# Side-chain edits in a minibinder against a hemerythrin-like domain

The starting design is a 79-residue helical minibinder that lies against a mostly helical face of its target, a hemerythrin-like domain-containing protein from Oxalobacteraceae.

Target sequence: MHTDDAVQRARLTALGRALRDLHKQLIHIESQYFGAVGSPLELLQLVTNHPNFAWLQKLSGLMTQMDERLDDEEPVTAEDAVTYRRAIESLIGPSEQGDLEFRAKYNAMLHDGPELVMAHGAVRKQLSEIVAIGDPA

Starting design: SLAAQLRAVEQEMDDLLYELILTYLRGVNRVKDKKAFQELVLEFGAVYDEATPMGVPGKRRAVVRLREILAEMVALYKQ

A model of the two together, with the target as the first chain:
């Protein structure tokens, strides 16, 4: 039904906004190893090419895929949204199974980053609103 | 106050910097006219860098142009 599509698009849009804030914090923290990066072209080159940012590409890729899905006219199902939820949870938790290399780097940053903790919490709130048909609330 | 206005426009420019990164990542593998896309990235950098030493009015003018550049980049990769 089109109302199911609208609900799922709203959920993924809200998740996308929270993920953009999270992504910004991660780039900001990682870029601090390079001192003041004051040029957009320098930052773009680091984020796209430098090995220190390679681990973030998994998150950036999922965000891009989700944005492309939202640009598509094909109706978004609850299962589509759950698939994105599971992929994001693989990177940032809380599930025990997931991407251990991403989590090691991410959790180290989370420990010492209060703005990152707030962005993490905002993403977790949006993830909790994505449920499959028949899942408990 | 002028200090609050400066902080606000500098925050807005910082946000646009990260929007450039996301817009680039969304578009780089979709866009057909890669040369036009890259030229917009270079223009963004130039406008941003020129505005960095400017006061509030100059930075506000830059914000307008930076948003236009991002919109043009999106238009290119959605073609």
């Amino acid at each position: 039904m089109h109302t199911d599509d609208a609900v799922q698009r709203a959920r993924l849009t809200a998740l996308g906004r929270a993920l953009r804030d999270l992504h910004k914090q991660l780039i900001h923290i990682e870029s601090q190893y390079f001192g003041a990066v004051g040029s957009p072209l320098e930052l773009l080159q680091l984020v796209t090419n430098h090995p220190n940012f390679a681990w973030l590409q998994k998150l950036s890729g999922l965000m891009t895929q989700m944005d492309e899905r939202l640009d598509d006219e094909e109706p978004v199902t609850a299962e589509d949204a759950v698939t994105y939820r599971r992929a994001i949870e693989s990177l940032i938790g809380p599930s025990e199974q997931g991407d251990l290399e991403f989590r090691a780097k991410y959790n180290a940053m989370l420990h010492d980053g209060p703005e990152l903790v707030m962005a993490h919490g905002a993403v977790r709130k949006q993830l909790s609103e994505i449920v499959a048909i028949g899942d408990p609330a | 106050s002028l200090a609050a206005q400066l902080r606000a426009v500098e925050q807005e420019m910082d946000d646009l910097l990260y929007e450039l990164i996301l817009t680039y990542l969304r578009g780089v593998n979709r866009v057909k006219d890669k040369k036009a896309f890259q030229e917009l990235v270079l223009e963004f950098g130039a406008v941003y860098d020129e505005a960095t030493p400017m006061g509030v009015p100059g930075k506000r003018r830059a914000v307008v142009r930076l948003r236009e550049i991002l919109a043009e980049m999106v238009a290119l990769y959605k073609q």

The binder's first helix supplies most of the interface. Its Leu17, Tyr18, Ile21 and Tyr24 cover a largely nonpolar patch that includes target Ile27, Pro40, Leu43, Leu44 and Val47, while Phe44 and Tyr48 reach target Pro40 from the second helix. Around this patch, salt bridges join binder Asp14 and Asp15 to target Lys24, binder Arg26 to target Asp67, and binder Arg30 and Lys78 to target Asp71.

All structures and effects here come from computation, not experiment. Each mutant is compared with the parent sequence, meaning the best design at that point.

## Mutant 1: L42F

Carrying L42F, the binder is predicted to attach to the target with about equal firmness. Leu42, in the second helix, rests against target Leu41, and phenylalanine does the same, while binder Ile21 loses contact with target Leu44. The larger ring finds no new partner, and the edit is not kept.

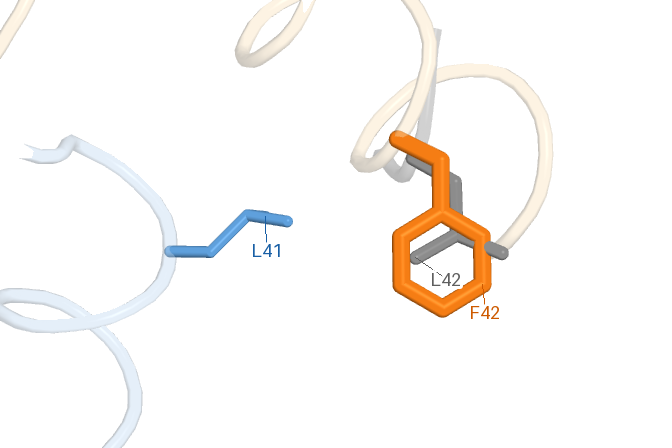
L42F beside target Leu41, with the old side chain in gray, the new one in orange and the target in blue. These views use one predicted model apiece and draw its polar contacts as dashes; the discussion ignores those that don't recur across predictions.

## Mutant 2: I21N

Where I21N is made, the binder's predicted affinity slips. Ile21 sits among target Ile27, Leu43, Leu44 and Val47, and asparagine keeps all of these but Ile27. Burying an amide among side chains that cannot hydrogen-bond with it is probably costly, so isoleucine stays.

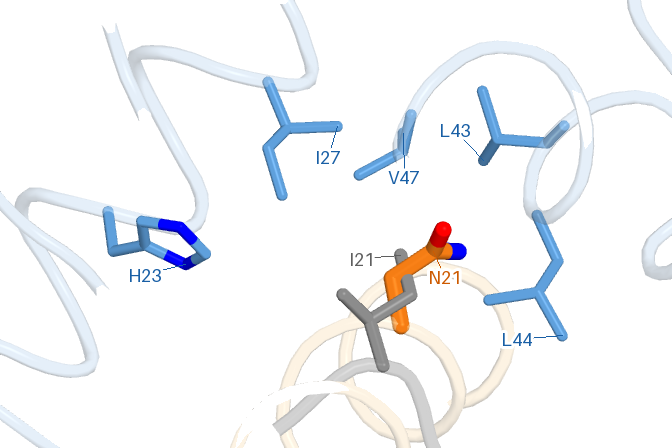
I21N with target His23, Ile27, Leu43, Leu44 and Val47.

## Mutant 3: Y48F

The edit here is Y48F, and the computed outcome for binding is essentially no change. Either ring lies against target Pro40, which suggests that the tyrosine hydroxyl adds little. The parent sequence keeps Tyr48.

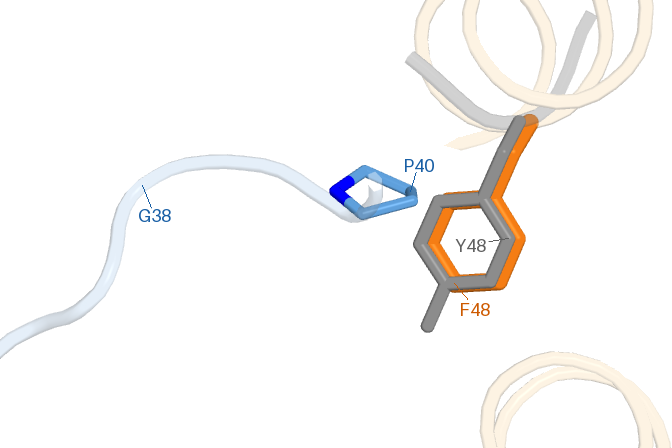
Y48F near target Gly38 and Pro40.

## Mutant 4: D49L

Following D49L, the binder is expected to bind about as tightly as the parent sequence. Asp49, in the second helix, only grazes target Gly38, Ser39 and Pro40. Leucine settles more closely against Ser39 and Pro40, but the added contact brings no evident benefit and the edit is dropped.

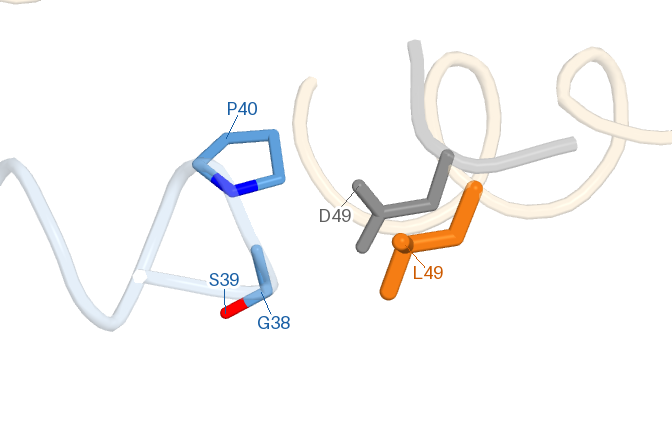
D49L alongside target Gly38, Ser39 and Pro40.

## Mutant 5: Y48K

Relative to the parent sequence, Y48K is predicted to disfavor complex formation. Lysine still reaches target Pro40, but binder Phe44 loses that contact, while binder Leu22 picks up target Met63. Since phenylalanine is tolerated here, the proline seems to prefer a flat ring to a flexible, charged chain. Tyr48 stays.

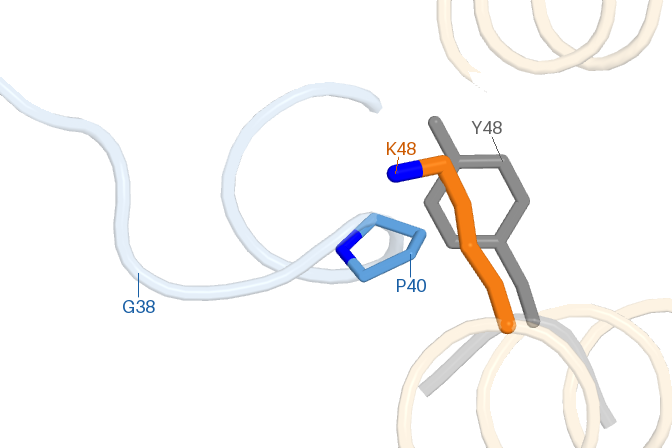
Y48K near target Gly38 and Pro40.

## Mutant 6: L20F

With L20F, the binder is predicted to attach more firmly. Leu20, in the first helix, only brushes target Pro40, whereas phenylalanine lies against both Pro40 and Leu44. The ring probably covers nonpolar surface that leucine leaves open. This mutant becomes the parent sequence.

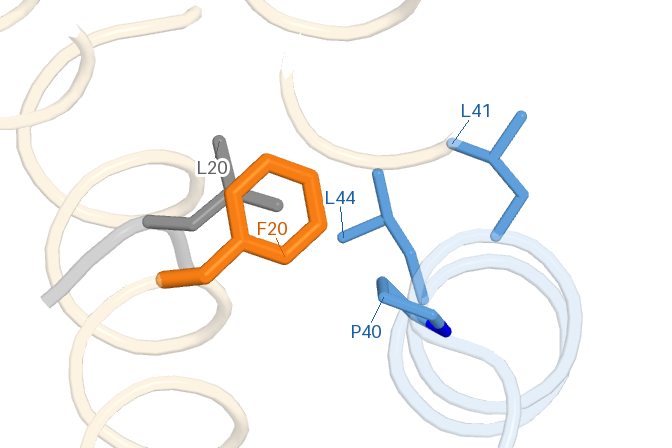
L20F with target Pro40, Leu41 and Leu44.

## Mutant 7: F44M

Where F44M is made, modelled affinity falls. Binder Phe44 rests on target Pro40, but methionine gives this up for a glancing contact with target Leu41. Losing aromatic cover over the proline is the likely cost, and Phe44 is retained.

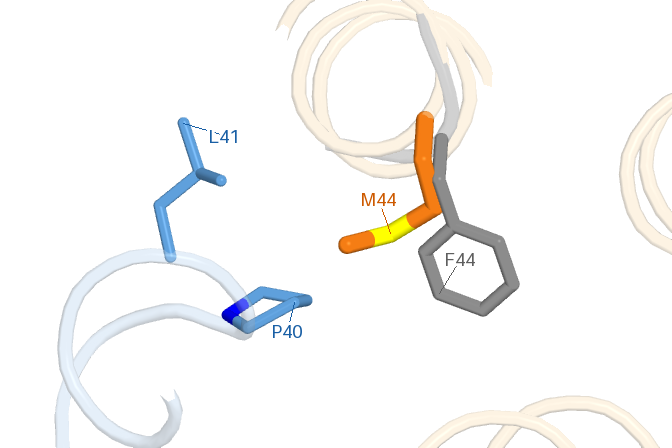
F44M beside target Pro40 and Leu41.

## Mutant 8: Y77I

The binder receives Y77I, and the predicted outcome is an improvement in binding. Tyr77, in the third helix, has no stable contact with the target, and isoleucine merely skims target Glu68. Elsewhere, binder Arg26 switches its salt bridge from target Asp67 to Glu68, binder Arg30 loses its bridge to target Asp71, and binder Leu22 leaves target His23.

These shifts do not clearly explain the gain. The edit is carried forward, making the parent sequence L20F+Y77I.

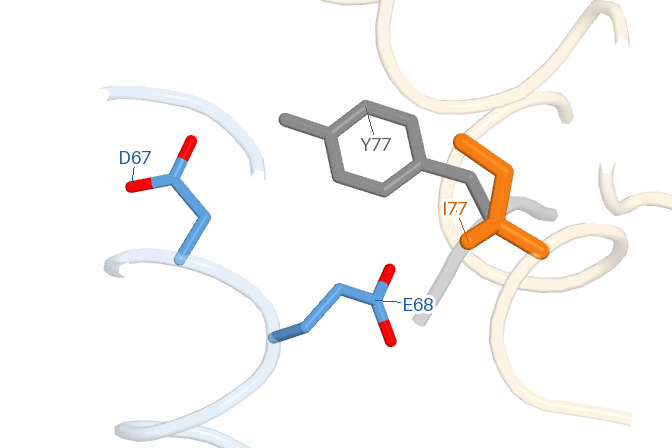
Y77I near target Asp67 and Glu68.

## Mutant 9: R30N

Following R30N, the binder is expected to hold the target about as tightly as before. In this parent sequence, the loop residue Arg30 only grazes target Glu68, and asparagine makes no lasting contact. There is apparently little to lose here, and the edit is not adopted.

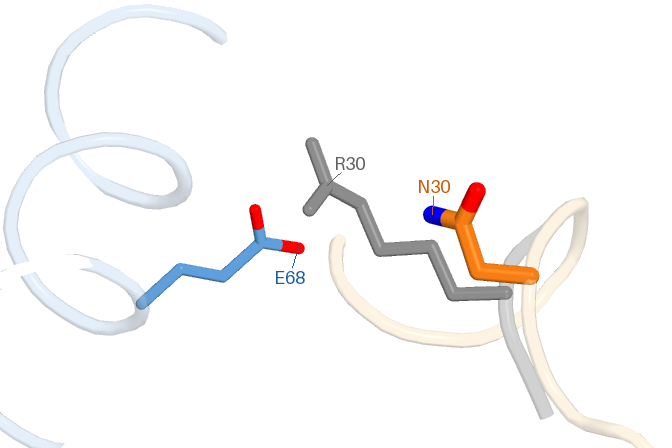
R30N near target Glu68.

## Mutant 10: G45M

Compared with the parent sequence, G45M disfavors complex formation in the model. Gly45, in the second helix, lies just within reach of target Pro40 and Leu41. Methionine presses against both, but binder Phe20 and Phe44 lose their hold on Pro40. The new side chain probably crowds out these rings, so glycine stays.

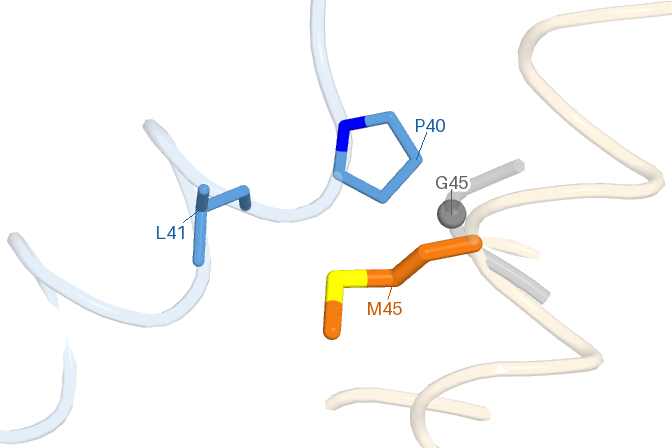
G45M beside target Pro40 and Leu41.

## Mutant 11: L25V

Carrying L25V, the binder is predicted to attach with much the same firmness. Leu25, in the first helix, lightly touches target Val47, Thr48, Ser60 and Thr64. Valine sits just as loosely, trading Val47 for Gln57. Neither seems to engage this surface closely, and Leu25 remains.

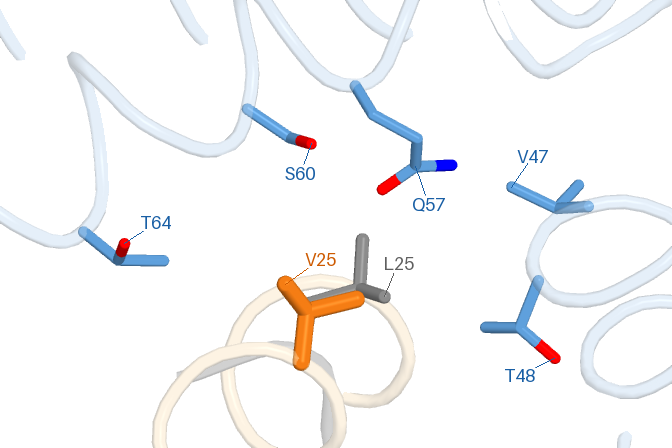
L25V with target Val47, Thr48, Gln57, Ser60 and Thr64.

## Mutant 12: R30A

Where R30A is made, computed affinity is preserved. Alanine gives up the arginine's faint contact with target Glu68, and binder Arg26 loses its salt bridge to that residue. Together with R30N, this suggests that position 30 needs neither length nor charge. The parent sequence is unchanged.

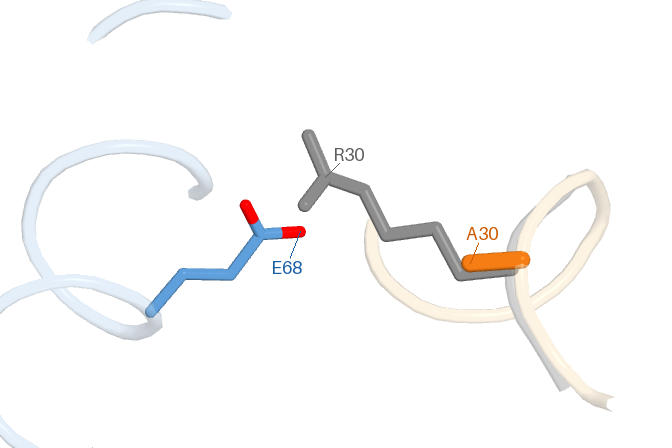
R30A near target Glu68.

## Mutant 13: Y24L

The edit here is Y24L, and the predicted outcome is a large decline in binding. Binder Tyr24 spans target Leu44 and Thr48, while leucine reaches only Leu44. Hydrophobicity alone appears insufficient, and the reach and broad face of tyrosine probably matter. Tyr24 stays.

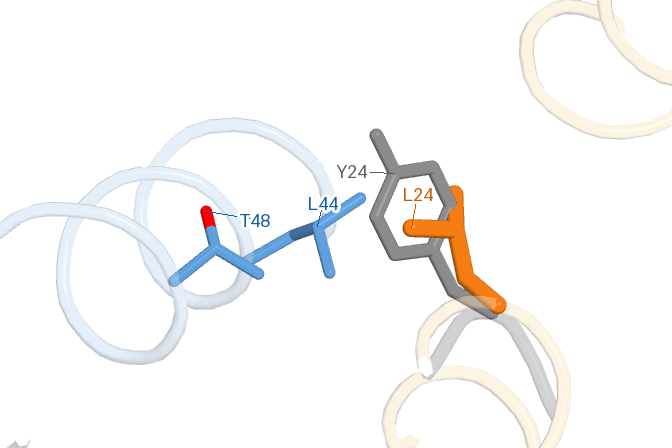
Y24L beside target Leu44 and Thr48.

## Mutant 14: L17R

Following L17R, the binder is expected to bind more tightly. Leu17, in the first helix, lies against target Pro40 and Leu43. Arginine keeps those contacts and adds hydrogen bonds to the backbone of target Val37 and Gly38, in a loop. Binder Tyr18 also leaves target Leu43 for Arg20 and His23, hydrogen-bonding to the histidine.

Arginine plausibly suits this border because its aliphatic stem stands in for leucine while its tip reaches backbone carbonyls. The edit joins the parent sequence.

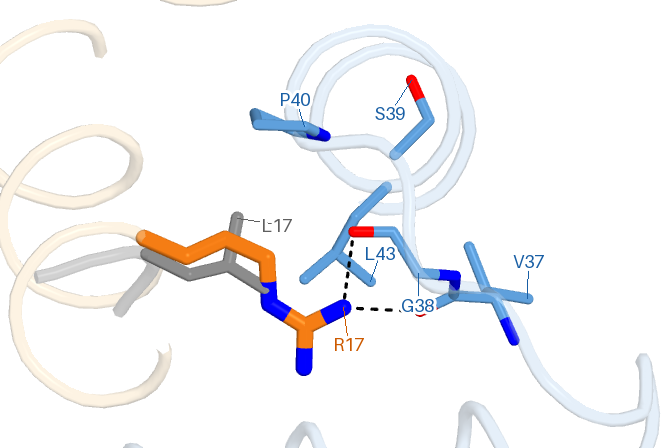
L17R with target Val37, Gly38, Ser39, Pro40 and Leu43.

## Mutant 15: L22M

Relative to the parent sequence, L22M seems to leave modelled complex formation unaffected. Leu22, in the first helix, contacts target Arg20 and Met63. Methionine keeps only Met63, and binder Ile21 loses target Val47. These losses appear tolerable, but with nothing gained, Leu22 remains.

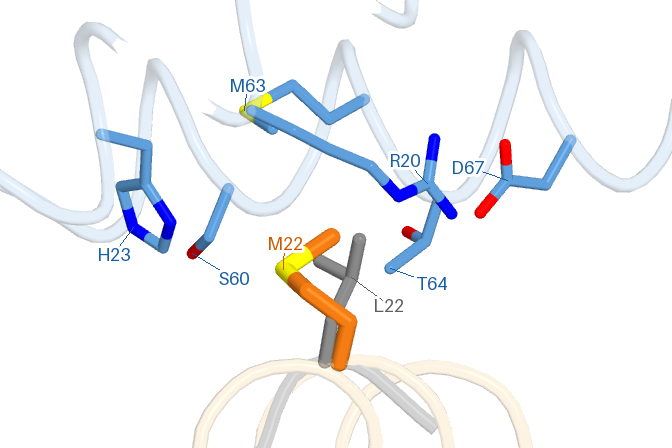
L22M among target Arg20, His23, Ser60, Met63, Thr64 and Asp67.

## Mutant 16: R26M

With R26M, the binder is predicted to attach about as firmly. In the parent sequence, Arg26 extends from the first helix along target Thr64, Asp67 and Glu68, with salt bridges to Glu68 and Asp71. Methionine forgoes the bridges and lies against target Met63, Thr64 and Asp67.

Meanwhile, binder Tyr18 leaves target Arg20 for Leu43 and His28, hydrogen-bonding to the latter. Binder Asp14 loses its bridge to target Lys24, and binder Arg17 its hydrogen bond to target Gly38. The new contacts may offset the lost ones, and the edit is not kept.

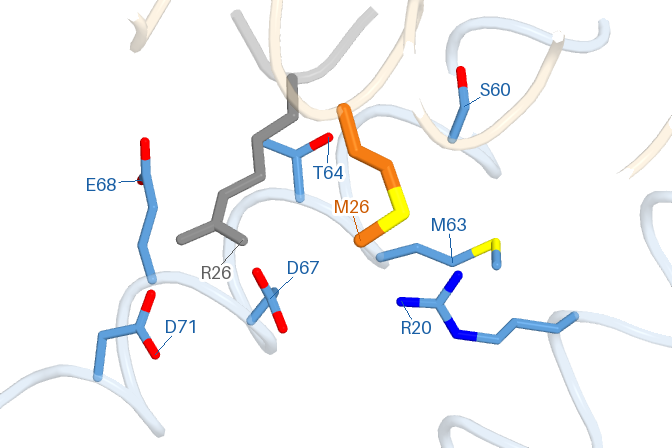
R26M with target Met63, Thr64, Asp67, Glu68 and Asp71.

## Mutant 17: V41L

Where V41L is made, predicted affinity holds steady. Binder Val41, in the second helix, brushes target Leu41 and Leu44, and the longer leucine makes fuller contact with Leu44. Binder Phe20, Ile21 and Tyr24 already cover that residue, which may leave little to gain. Val41 stays.

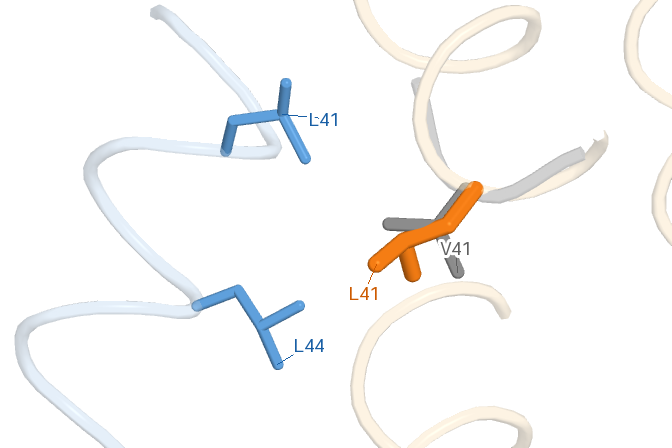
The binder's V41L beside target Leu41 and Leu44.

## Mutant 18: I21W

The binder receives I21W, and the computed outcome is a steep decline in binding. In this parent sequence, Ile21 nestles against target Leu43, Leu44 and Val47. Tryptophan loses Leu43 and adds target His23 and Ile27. Binder Leu25 gains contact with target Ser60 and Thr64, but binder Tyr18 loses target Ile27 and binder Tyr24 loses target Thr48. The indole is probably too bulky for the site and displaces its neighbours, so Ile21 stays.

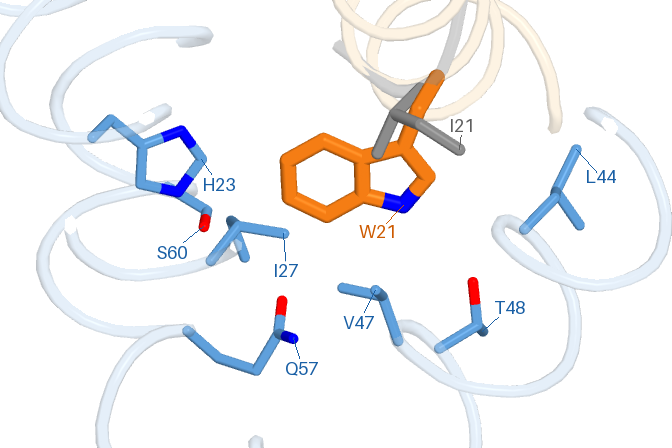
I21W among target His23, Ile27, Leu44, Val47 and Thr48.

## What this target wants from a binder

The best design of the series is L17R+L20F+Y77I, which is predicted to bind far better than the start and has a confidently modelled interface.

Final design: SLAAQLRAVEQEMDDLRYEFILTYLRGVNRVKDKKAFQELVLEFGAVYDEATPMGVPGKRRAVVRLREILAEMVALIKQ

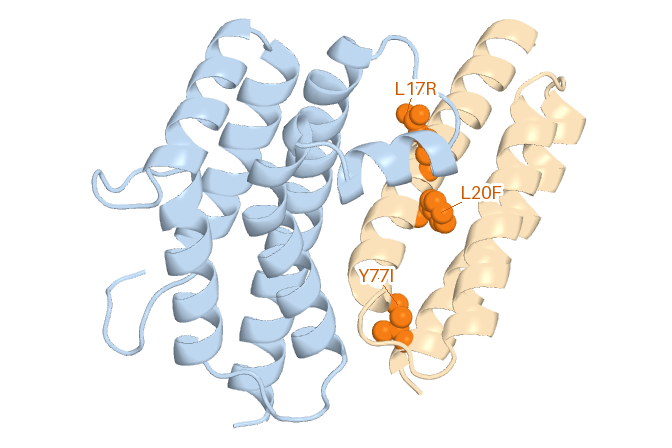
The whole final complex, with the target in pale blue, the binder in pale orange and the side chains of L17R+L20F+Y77I as orange spheres.

The predictions favor a closely fitted nonpolar surface over target Pro40, Leu43, Leu44 and Val47. On the binder, that means a medium-sized aliphatic residue such as isoleucine at 21, tyrosine at 24 reaching target Thr48, and aromatic rings at 20, 44 and 48 around the proline, with glycine at 45 apparently leaving them room. They also favor arginine at 17, which combines nonpolar contact with hydrogen bonds to the target's loop, and isoleucine at 77, for reasons the contacts leave unclear.

In these models, the things to avoid are a polar or very bulky residue at binder position 21, a large side chain at 45, and loss of the ring at 24, 44 or 48. The edits tried at 22, 25, 26, 30, 41, 42 and 49 make little predicted difference, even where salt bridges disappear. Extra contact alone is no guarantee of a gain, especially when it comes at the expense of the aromatic residues already in place.